# Designing a minibinder against Lsr2 from Nocardioides

The target is the Nocardioides protein Lsr2, or possibly one domain of it: MSGRRFDHGELNIPGRLKNLDREIDRHLAEQAREGRKQARLDIAQRKADREAEKAAEAARVKFTAADLADAIAVRDRWGWHRVARVSAKSVTVETAYSWTERIPLANVLEAKP

The starting design is a minibinder of 67 residues: SLALRMKVFKEAAKKLREAGIPVDEKELMRIVTEVIKRFPEIDSVDQLASRVATEYAKRYARRAAAQ

Here is the predicted structure of the unmutated complex.
Amino acid sequence: MSGRRFDHGELNIPGRLKNLDREIDRHLAEQAREGRKQARLDIAQRKADREAEKAAEAARVKFTAADLADAIAVRDRWGWHRVARVSAKSVTVETAYSWTERIPLANVLEAKP
Amino acid sequence: SLALRMKVFKEAAKKLREAGIPVDEKELMRIVTEVIKRFPEIDSVDQLASRVATEYAKRYARRAAAQ
Repeated sequence: MSGRRFDHGELNIPGRLKNLDREIDRHLAEQAREGRKQARLDIAQRKADREAEKAAEAARVKFTAADLADAIAVRDRWGWHRVARVSAKSVTVETAYSWTERIPLANVLEAKP
Repeated sequence: SLALRMKVFKEAAKKLREAGIPVDEKELMRIVTEVIKRFPEIDSVDQLASRVATEYAKRYARRAAAQ
């Protein structure tokens, strides 16, 4: 200030702060767009995985009641179960308690004679 | 759905109480959620509640044996 004129080649402090704010805003917007893109890809991947699982389960050959006639135990996604009786559509299994469980034949993954 | 979870919870709690097993509602609801998530194809309250009651009773017995 003391006898020197401000020339156009020097960036003033308000102009620099404004430019920095714009750079920060652009960076945050880029991060937000990338985050949204990644979220969409994740959702699409989970949907594809669910559809593939549904198709594989539909294609899986299912046990019939005749297949299980001599089975002592069956396995489903929860574990192994002791067979009490076999019906046309389900297997009744024993528990250590006062109730039984019914497992749909379609849910049987493995059987043990 | 919330309606299925509540129905399964109530039926499982009934089985456990009739068997003389004290019900911790927070733990029972956790197991209801786990079983429904594992078997999304099952909509039978009875089938789901039996699985839930069995699992709860099994975990309860393990805790009791550890004391």

The site on the target has two main parts. One is a loop carrying R77 and W78, with D76 beside them. The other runs from a loop containing T95, Y97, W99 and T100 into a strand containing E101, R102 and P104, with N107 in a helix just beyond. The binder therefore faces a mixture of aromatic rings and charges of both signs.

In the starting design, the binder's helix 2 and the loop after it meet target R77 and W78. Binder helix 3 lies along the stretch from target T95 to I103 and also reaches W78, while K15 of binder helix 1 rests against target W99.

All structures and binding outcomes here are computational estimates, and none has been measured. Each variant is made from the reference, meaning the best design so far, and is compared with it.

## Helix 3 beside target Y97 and W78

Within the binder, the K58I edit greatly decreases predicted affinity for the target. K58, on helix 3, only grazes target Y97, yet with isoleucine there the binder cannot be placed with confidence. So faint a contact does not explain so large a loss. One possibility is that isoleucine, which branches right next to the backbone, fits this part of the helix poorly.

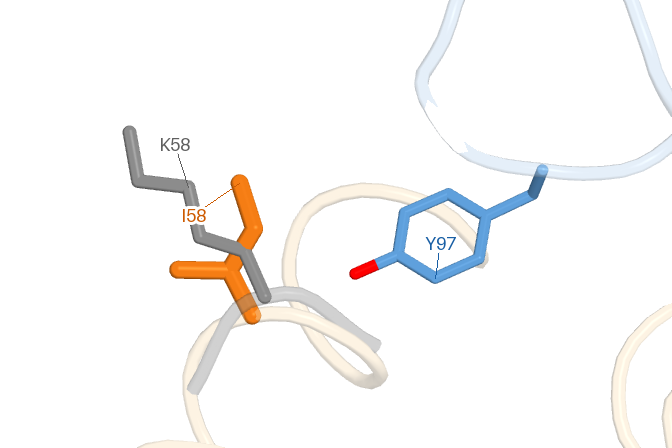
The K58I edit beside target Y97, with the old side chain in gray, the new one in orange and the target in blue. In every panel, a dashed line is a polar contact in that particular model; only those that persist from model to model count as bonds in the text.

Once E55P is introduced, the modelled interaction weakens sharply. Binder E55, also on helix 3, lies against target W78 and forms a hydrogen bond with it. The variant has no reliable binding pose. Proline removes the carboxylate and lacks the backbone NH that a helix uses for its own hydrogen bonds, so it may disturb both the contact and the helix.

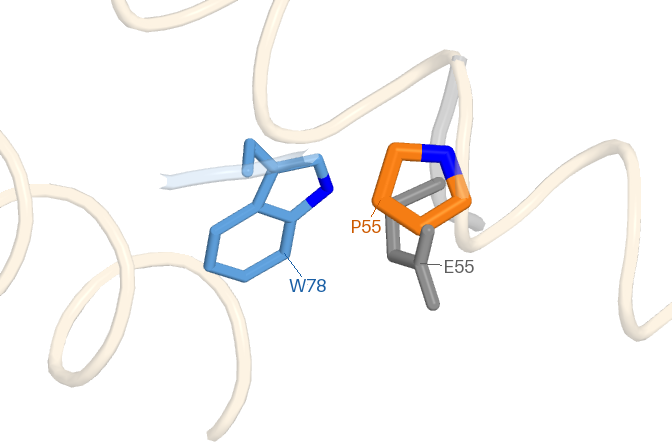
E55P near target W78, with the variant laid onto the earlier design's pose.

If E55G is engineered into the binder, the target is expected to find it a far looser partner. Glycine leaves no side chain to meet target W78, and again no dependable pose emerges. It also makes a helix more flexible, so lost contact and lost rigidity are both plausible causes.

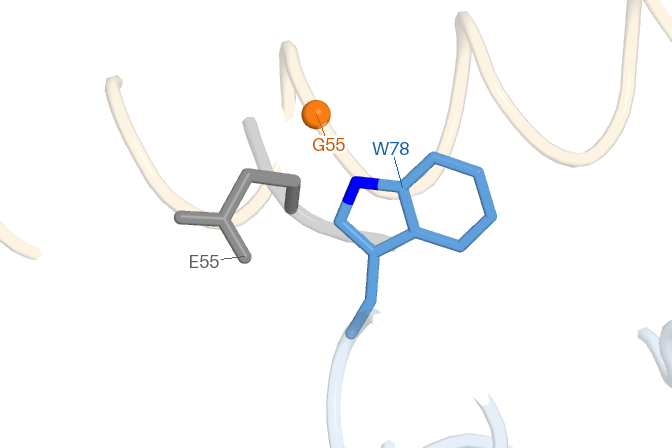
E55G shown with target W78.

## Contacts with the target's two loops

The R38K edit decreases the binder's predicted affinity. R38, on helix 2, lies against target R77 and W78 and hydrogen-bonds to R77 through its own backbone. Lysine keeps these contacts and no longer brings a positive charge close to target R77, which might seem helpful. The contacts thus leave the loss unexplained, although arginine's flat guanidinium group may stack better on this surface than lysine's amine.

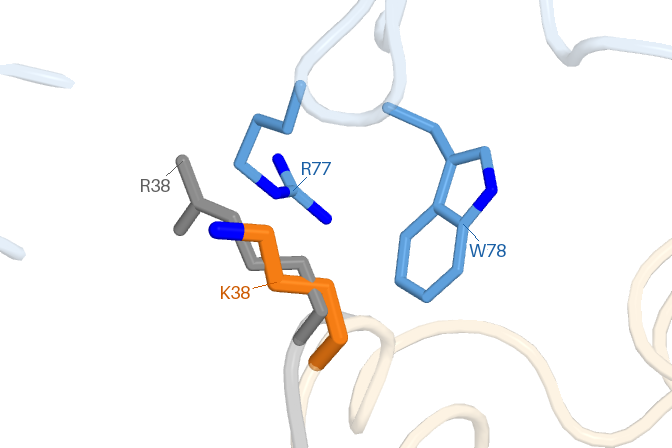
R38K beside target R77 and W78.

With K58Q introduced, the computed interaction strengthens. Where lysine only brushed target Y97, glutamine packs against it, and the binder backbone at position 58 forms a hydrogen bond to it. Elsewhere, binder R51 gains contact with target W78. A neutral side chain that, unlike isoleucine, is unbranched near the backbone may let the helix settle closer to the tyrosine. K58Q is carried forward, and this variant becomes the reference.

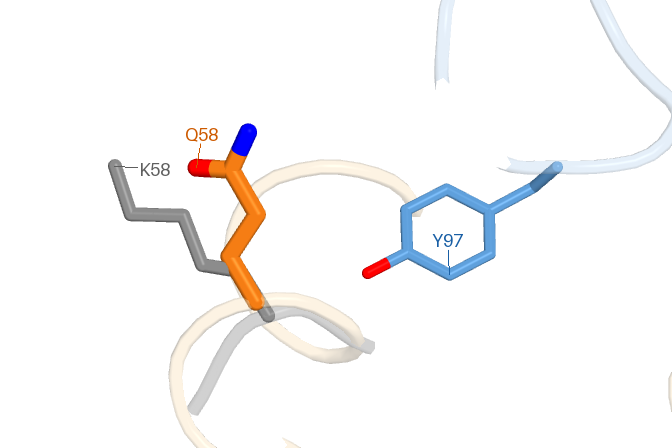
K58Q next to target Y97.

## Charged and polar contacts across the site

If E55D is built into this reference, the target is predicted to find it a much looser partner. Aspartate keeps the negative charge of the glutamate that meets target W78, but the complex loses any well-defined arrangement. Charge alone seems insufficient here. Being one methylene shorter, aspartate may fail to reach the indole, and it is also less comfortable in a helix.

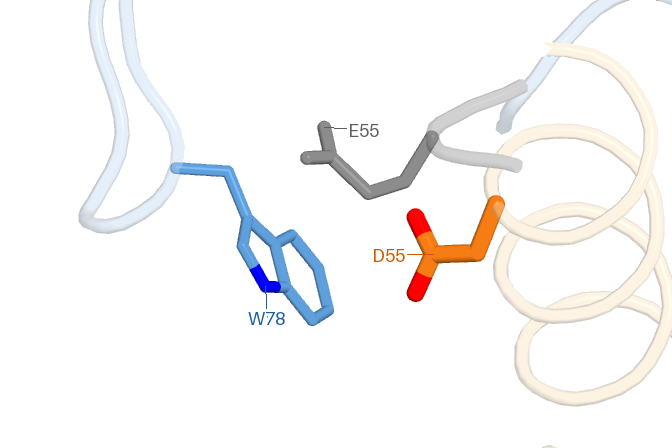
E55D alongside target W78.

Within the binder, R51Y greatly lowers the expected affinity. R51 projects from helix 3 to form salt bridges with target D76 and E101 while touching W78, so it links the two parts of the site. With tyrosine, no trustworthy pose is found. A neutral ring cannot replace those salt bridges, which suggests that this acidic spot calls for a long, positively charged side chain.

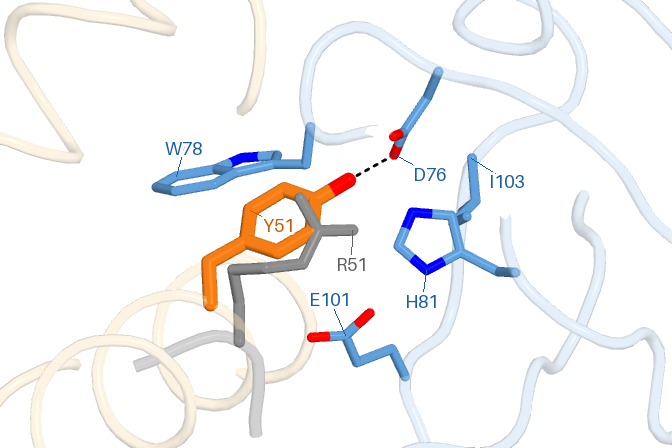
R51Y among target D76, W78, H81, E101 and I103.

Once E41D is introduced, the predicted interaction weakens severely. E41, in the binder loop between helices 2 and 3, makes a salt bridge with target R77 and a hydrogen bond with target N107. The aspartate variant cannot be confidently positioned on the target. Since the charge is unchanged, the likely problem is reach: a shorter side chain may be unable to serve both partners.

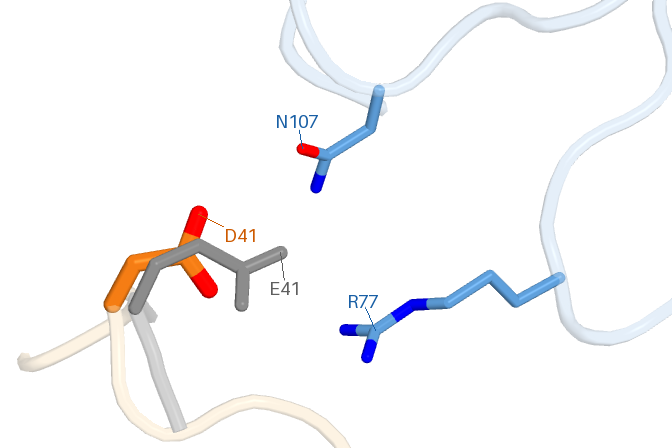
E41D with target R77 and N107.

Engineering in S50F makes the binder a far looser partner in the prediction. S50, on helix 3, sits against target E101 and hydrogen-bonds to the backbone of target T100, while its own backbone bonds to target W99. Phenylalanine leaves the binding mode unresolved. Hydrogen bonds involving backbones imply that the chains approach closely here, and there is probably no room for a large ring.

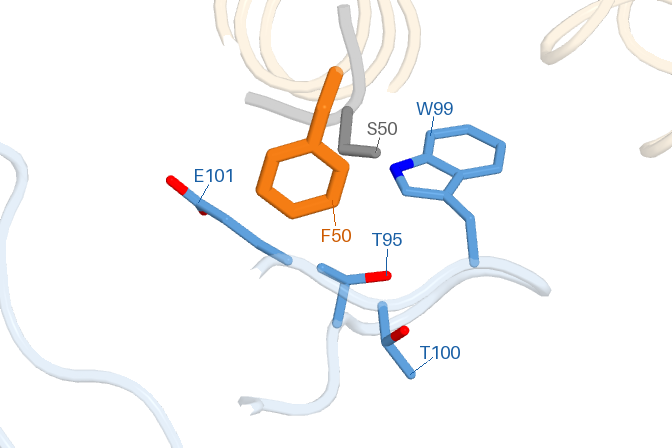
S50F amid target T95, W99, T100 and E101.

## Helix 2 against target R77 and W78

The V35W edit sharply decreases the binder's modelled affinity. Both valine and tryptophan at this helix 2 position touch target W78, but in the variant binder R38 loses its packing and its backbone hydrogen bond with target R77. New contacts, from binder L16 to target W99 and from binder R51 to target E101, do not make up the difference. The bulkier ring seems to shift the binder away from target R77.

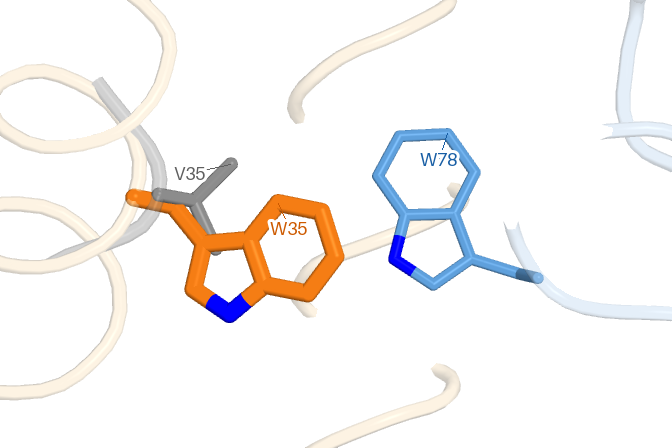
V35W at target W78, with the old binder laid onto the new pose.

When R38E is introduced, the computed interaction becomes much weaker. An acid might be expected to attract target R77, but glutamate retains only the contact with target W78. Binder E41 also loses its salt bridge to target R77, E55 its hydrogen bond to target W78, and T54 its contact with target T95, although binder Q47 gains a hydrogen bond to the backbone of target R102. Taken with the milder loss for lysine, this suggests that arginine's shape and charge both help organize the surrounding contacts.

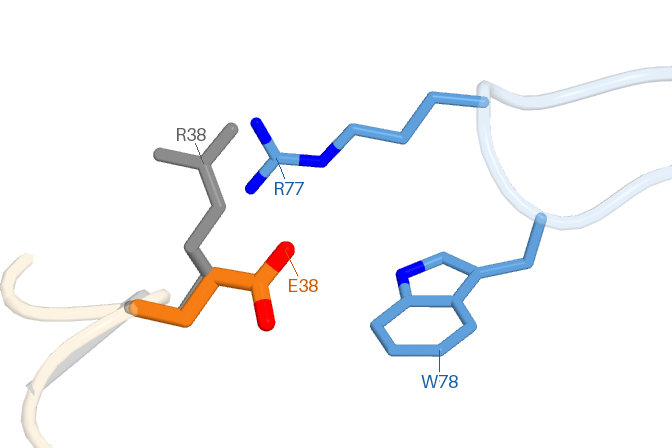
R38E near target R77 and W78, with the old binder laid onto the new pose.

## Helix 3 against target W99 and E101

If T54M is engineered into the binder, the target is expected to hold it far more loosely. T54, on helix 3, hydrogen-bonds to target W99 and E101 and touches T95 and Y97. Methionine lies against target T95, Y97 and W99 but makes neither hydrogen bond. Binder Q47 and S50 gain hydrogen bonds to target E101 and W99 respectively, while V35 loses its contact with target W78 and R38 its backbone bond to target R77. The longer side chain may both sacrifice a polar anchor and tilt helix 2 off its site.

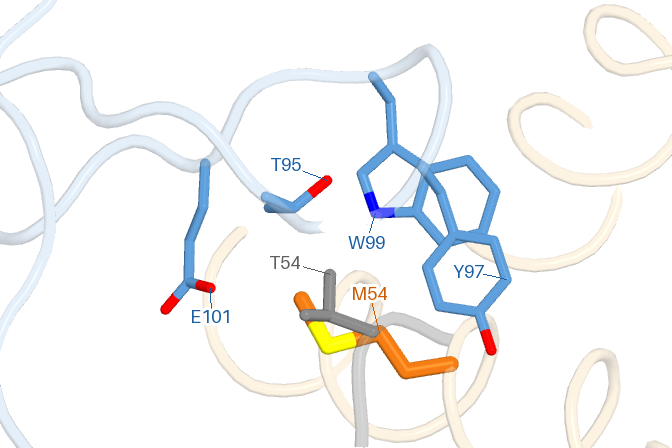
T54M surrounded by target T95, Y97, W99 and E101.

Within the binder, S50G causes a large drop in predicted affinity. Glycine keeps the backbone hydrogen bond to target W99 but gives up serine's bond to the target T100 backbone and its contact with E101. Binder T54 also loses touch with target T95. Since both phenylalanine and glycine fare badly, position 50 appears to need a side chain that is small yet able to form a hydrogen bond.

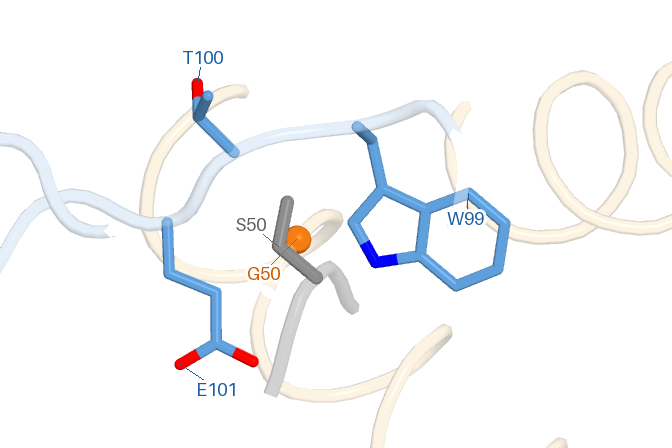
S50G beside target W99, T100 and E101.

## The binder loop and the start of helix 3

Once F39A is introduced, the modelled interaction strengthens. F39, in the loop after helix 2, lies against target R77 and W78, whereas alanine touches only W78. Binder R38 no longer holds its charge close to target R77, and binder R51 gains packing against target E101. There are losses too: binder I42 leaves target P104, and R51 gives up its salt bridge with target D76. Removing the ring may relieve crowding around target R77, though this mixed set of changes does not establish a cause. The reference is now F39A+K58Q.

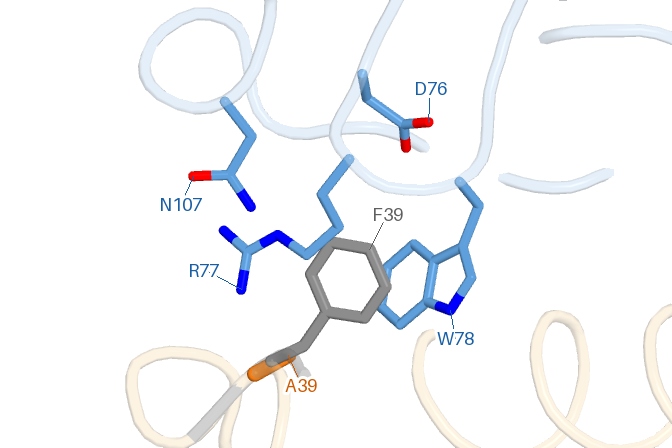
F39A with target D76, R77, W78 and N107.

With Q47E added, the target is predicted to find the binder a much looser partner. Q47, early in helix 3, rests against target R102. Glutamate contacts target P104 instead of pairing with that arginine. Binder V35 loses its packing with target W78, E41 its hydrogen bond to target N107, and R51 its packing with target E101. Because the edit hardly changes size, the added charge is the likely cause, perhaps through repulsion from binder D46 or target E101.

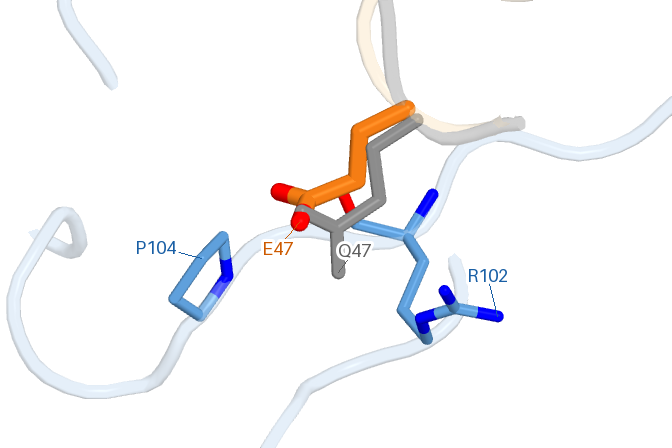
Q47E near target R102 and P104.

## Around the target's aromatic side chains

The Q58W edit leaves the binder's predicted affinity essentially unaltered. In the current reference, Q58 packs against target Y97, and with tryptophan a hydrogen bond from the binder backbone to Y97 takes the place of that packing. Position 58 apparently has room for a large ring, so the earlier loss with isoleucine is unlikely to reflect bulk or hydrophobicity alone. The reference keeps glutamine.

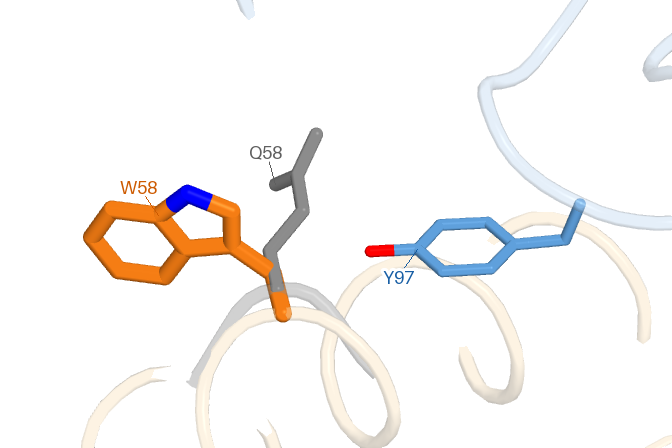
Q58W beside target Y97.

Once V35A is introduced, the computed interaction weakens greatly. Alanine scarcely reaches target W78, against which valine packed. Binder A39, I42 and Q47 find new contacts with target R77, W78 and P104 respectively, but binder D46 and Q47 lose their hold on target R102, and E41 loses its bond to target N107. With both tryptophan and alanine disfavored, position 35 seems to act as a spacer whose size sets how the binder sits.

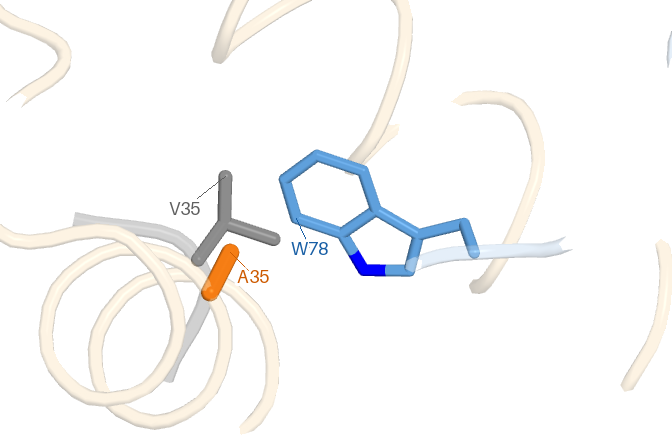
V35A next to target W78.

If E55Y is engineered into the binder, it is expected to be a far looser partner for the target. In this reference E55 makes only slight contact with target W78, and tyrosine makes no consistent target contact at all. Binder Q58 regains its backbone hydrogen bond to target Y97, but V35 comes away from target W78, and R38 loses its packing on target R77 and its bond to that residue's backbone. The slight direct contact of E55 cannot account for this. Glutamate may instead support helix 3 or its position beside helix 2, which would also fit the losses with proline, glycine and aspartate.

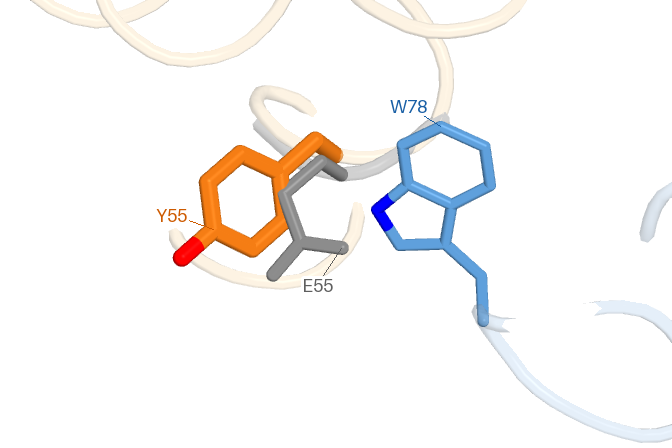
E55Y shown with target W78.

Within the binder, T54F greatly decreases modelled affinity. Threonine hydrogen-bonds to target W99 and E101 in the reference, and the phenylalanine variant yields no credible pose. Like methionine, phenylalanine adds bulk and removes the hydroxyl, so either crowding or the lost hydrogen bonds could be responsible.

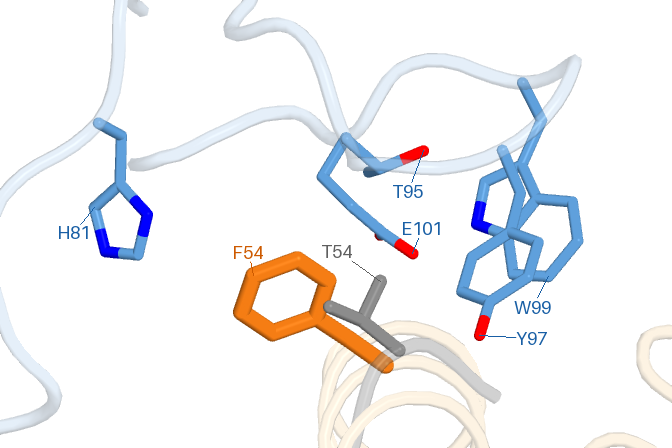
T54F among target H81, T95, Y97, W99 and E101.

## The interface as a whole

The best design overall is F39A+K58Q: SLALRMKVFKEAAKKLREAGIPVDEKELMRIVTEVIKRAPEIDSVDQLASRVATEYAQRYARRAAAQ

It is predicted to bind far better than the starting design, and its interface is modelled with confidence. Each of its two edits improved the prediction when it was introduced.

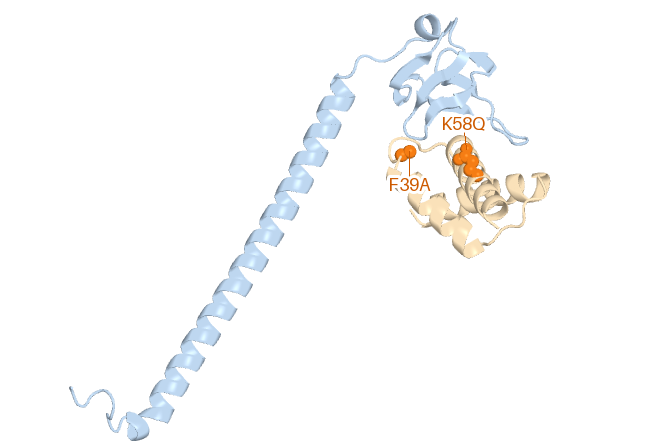
The whole final complex, with the target in pale blue, the binder in pale orange and the side chains changed by F39A+K58Q as orange spheres.

The predictions favor a binder whose helix 3 brings small hydroxyl-bearing side chains close to the target. Binder S50 and T54 fill this role, making hydrogen bonds across target W99, T100 and E101. Between them, binder R51 supplies a long, positive side chain that pairs with target E101 and lies against W78. Glutamine is preferred to glutamate at binder position 47, facing target R102, and glutamate is preferred at 55 despite its slight final contact. Binder K15, A53 and A57 also touch target W99, and binder D46 pairs with target R102, but no variant tests these positions.

Around target R77 and W78, the favored binder residues are a medium-sized hydrophobic valine at 35, an arginine at 38, a small alanine at 39 and a glutamate, with its full reach, at 41. Beside target Y97, binder position 58 does about equally well with glutamine or tryptophan, less well with lysine and poorly with isoleucine.

The predictions argue against bulky replacements at binder positions 35, 50 and 54, and against trimming 35 or 50. They also disfavor new negative charges at 38 and 47, shorter acids at 41 and 55, tyrosine at 51 or 55, and helix-breaking residues at 55. Although this target displays several aromatic rings, adding rings to the binder brings no predicted gain in these variants. It appears to reward side chains of closely matched size, with polar groups that reach their partners.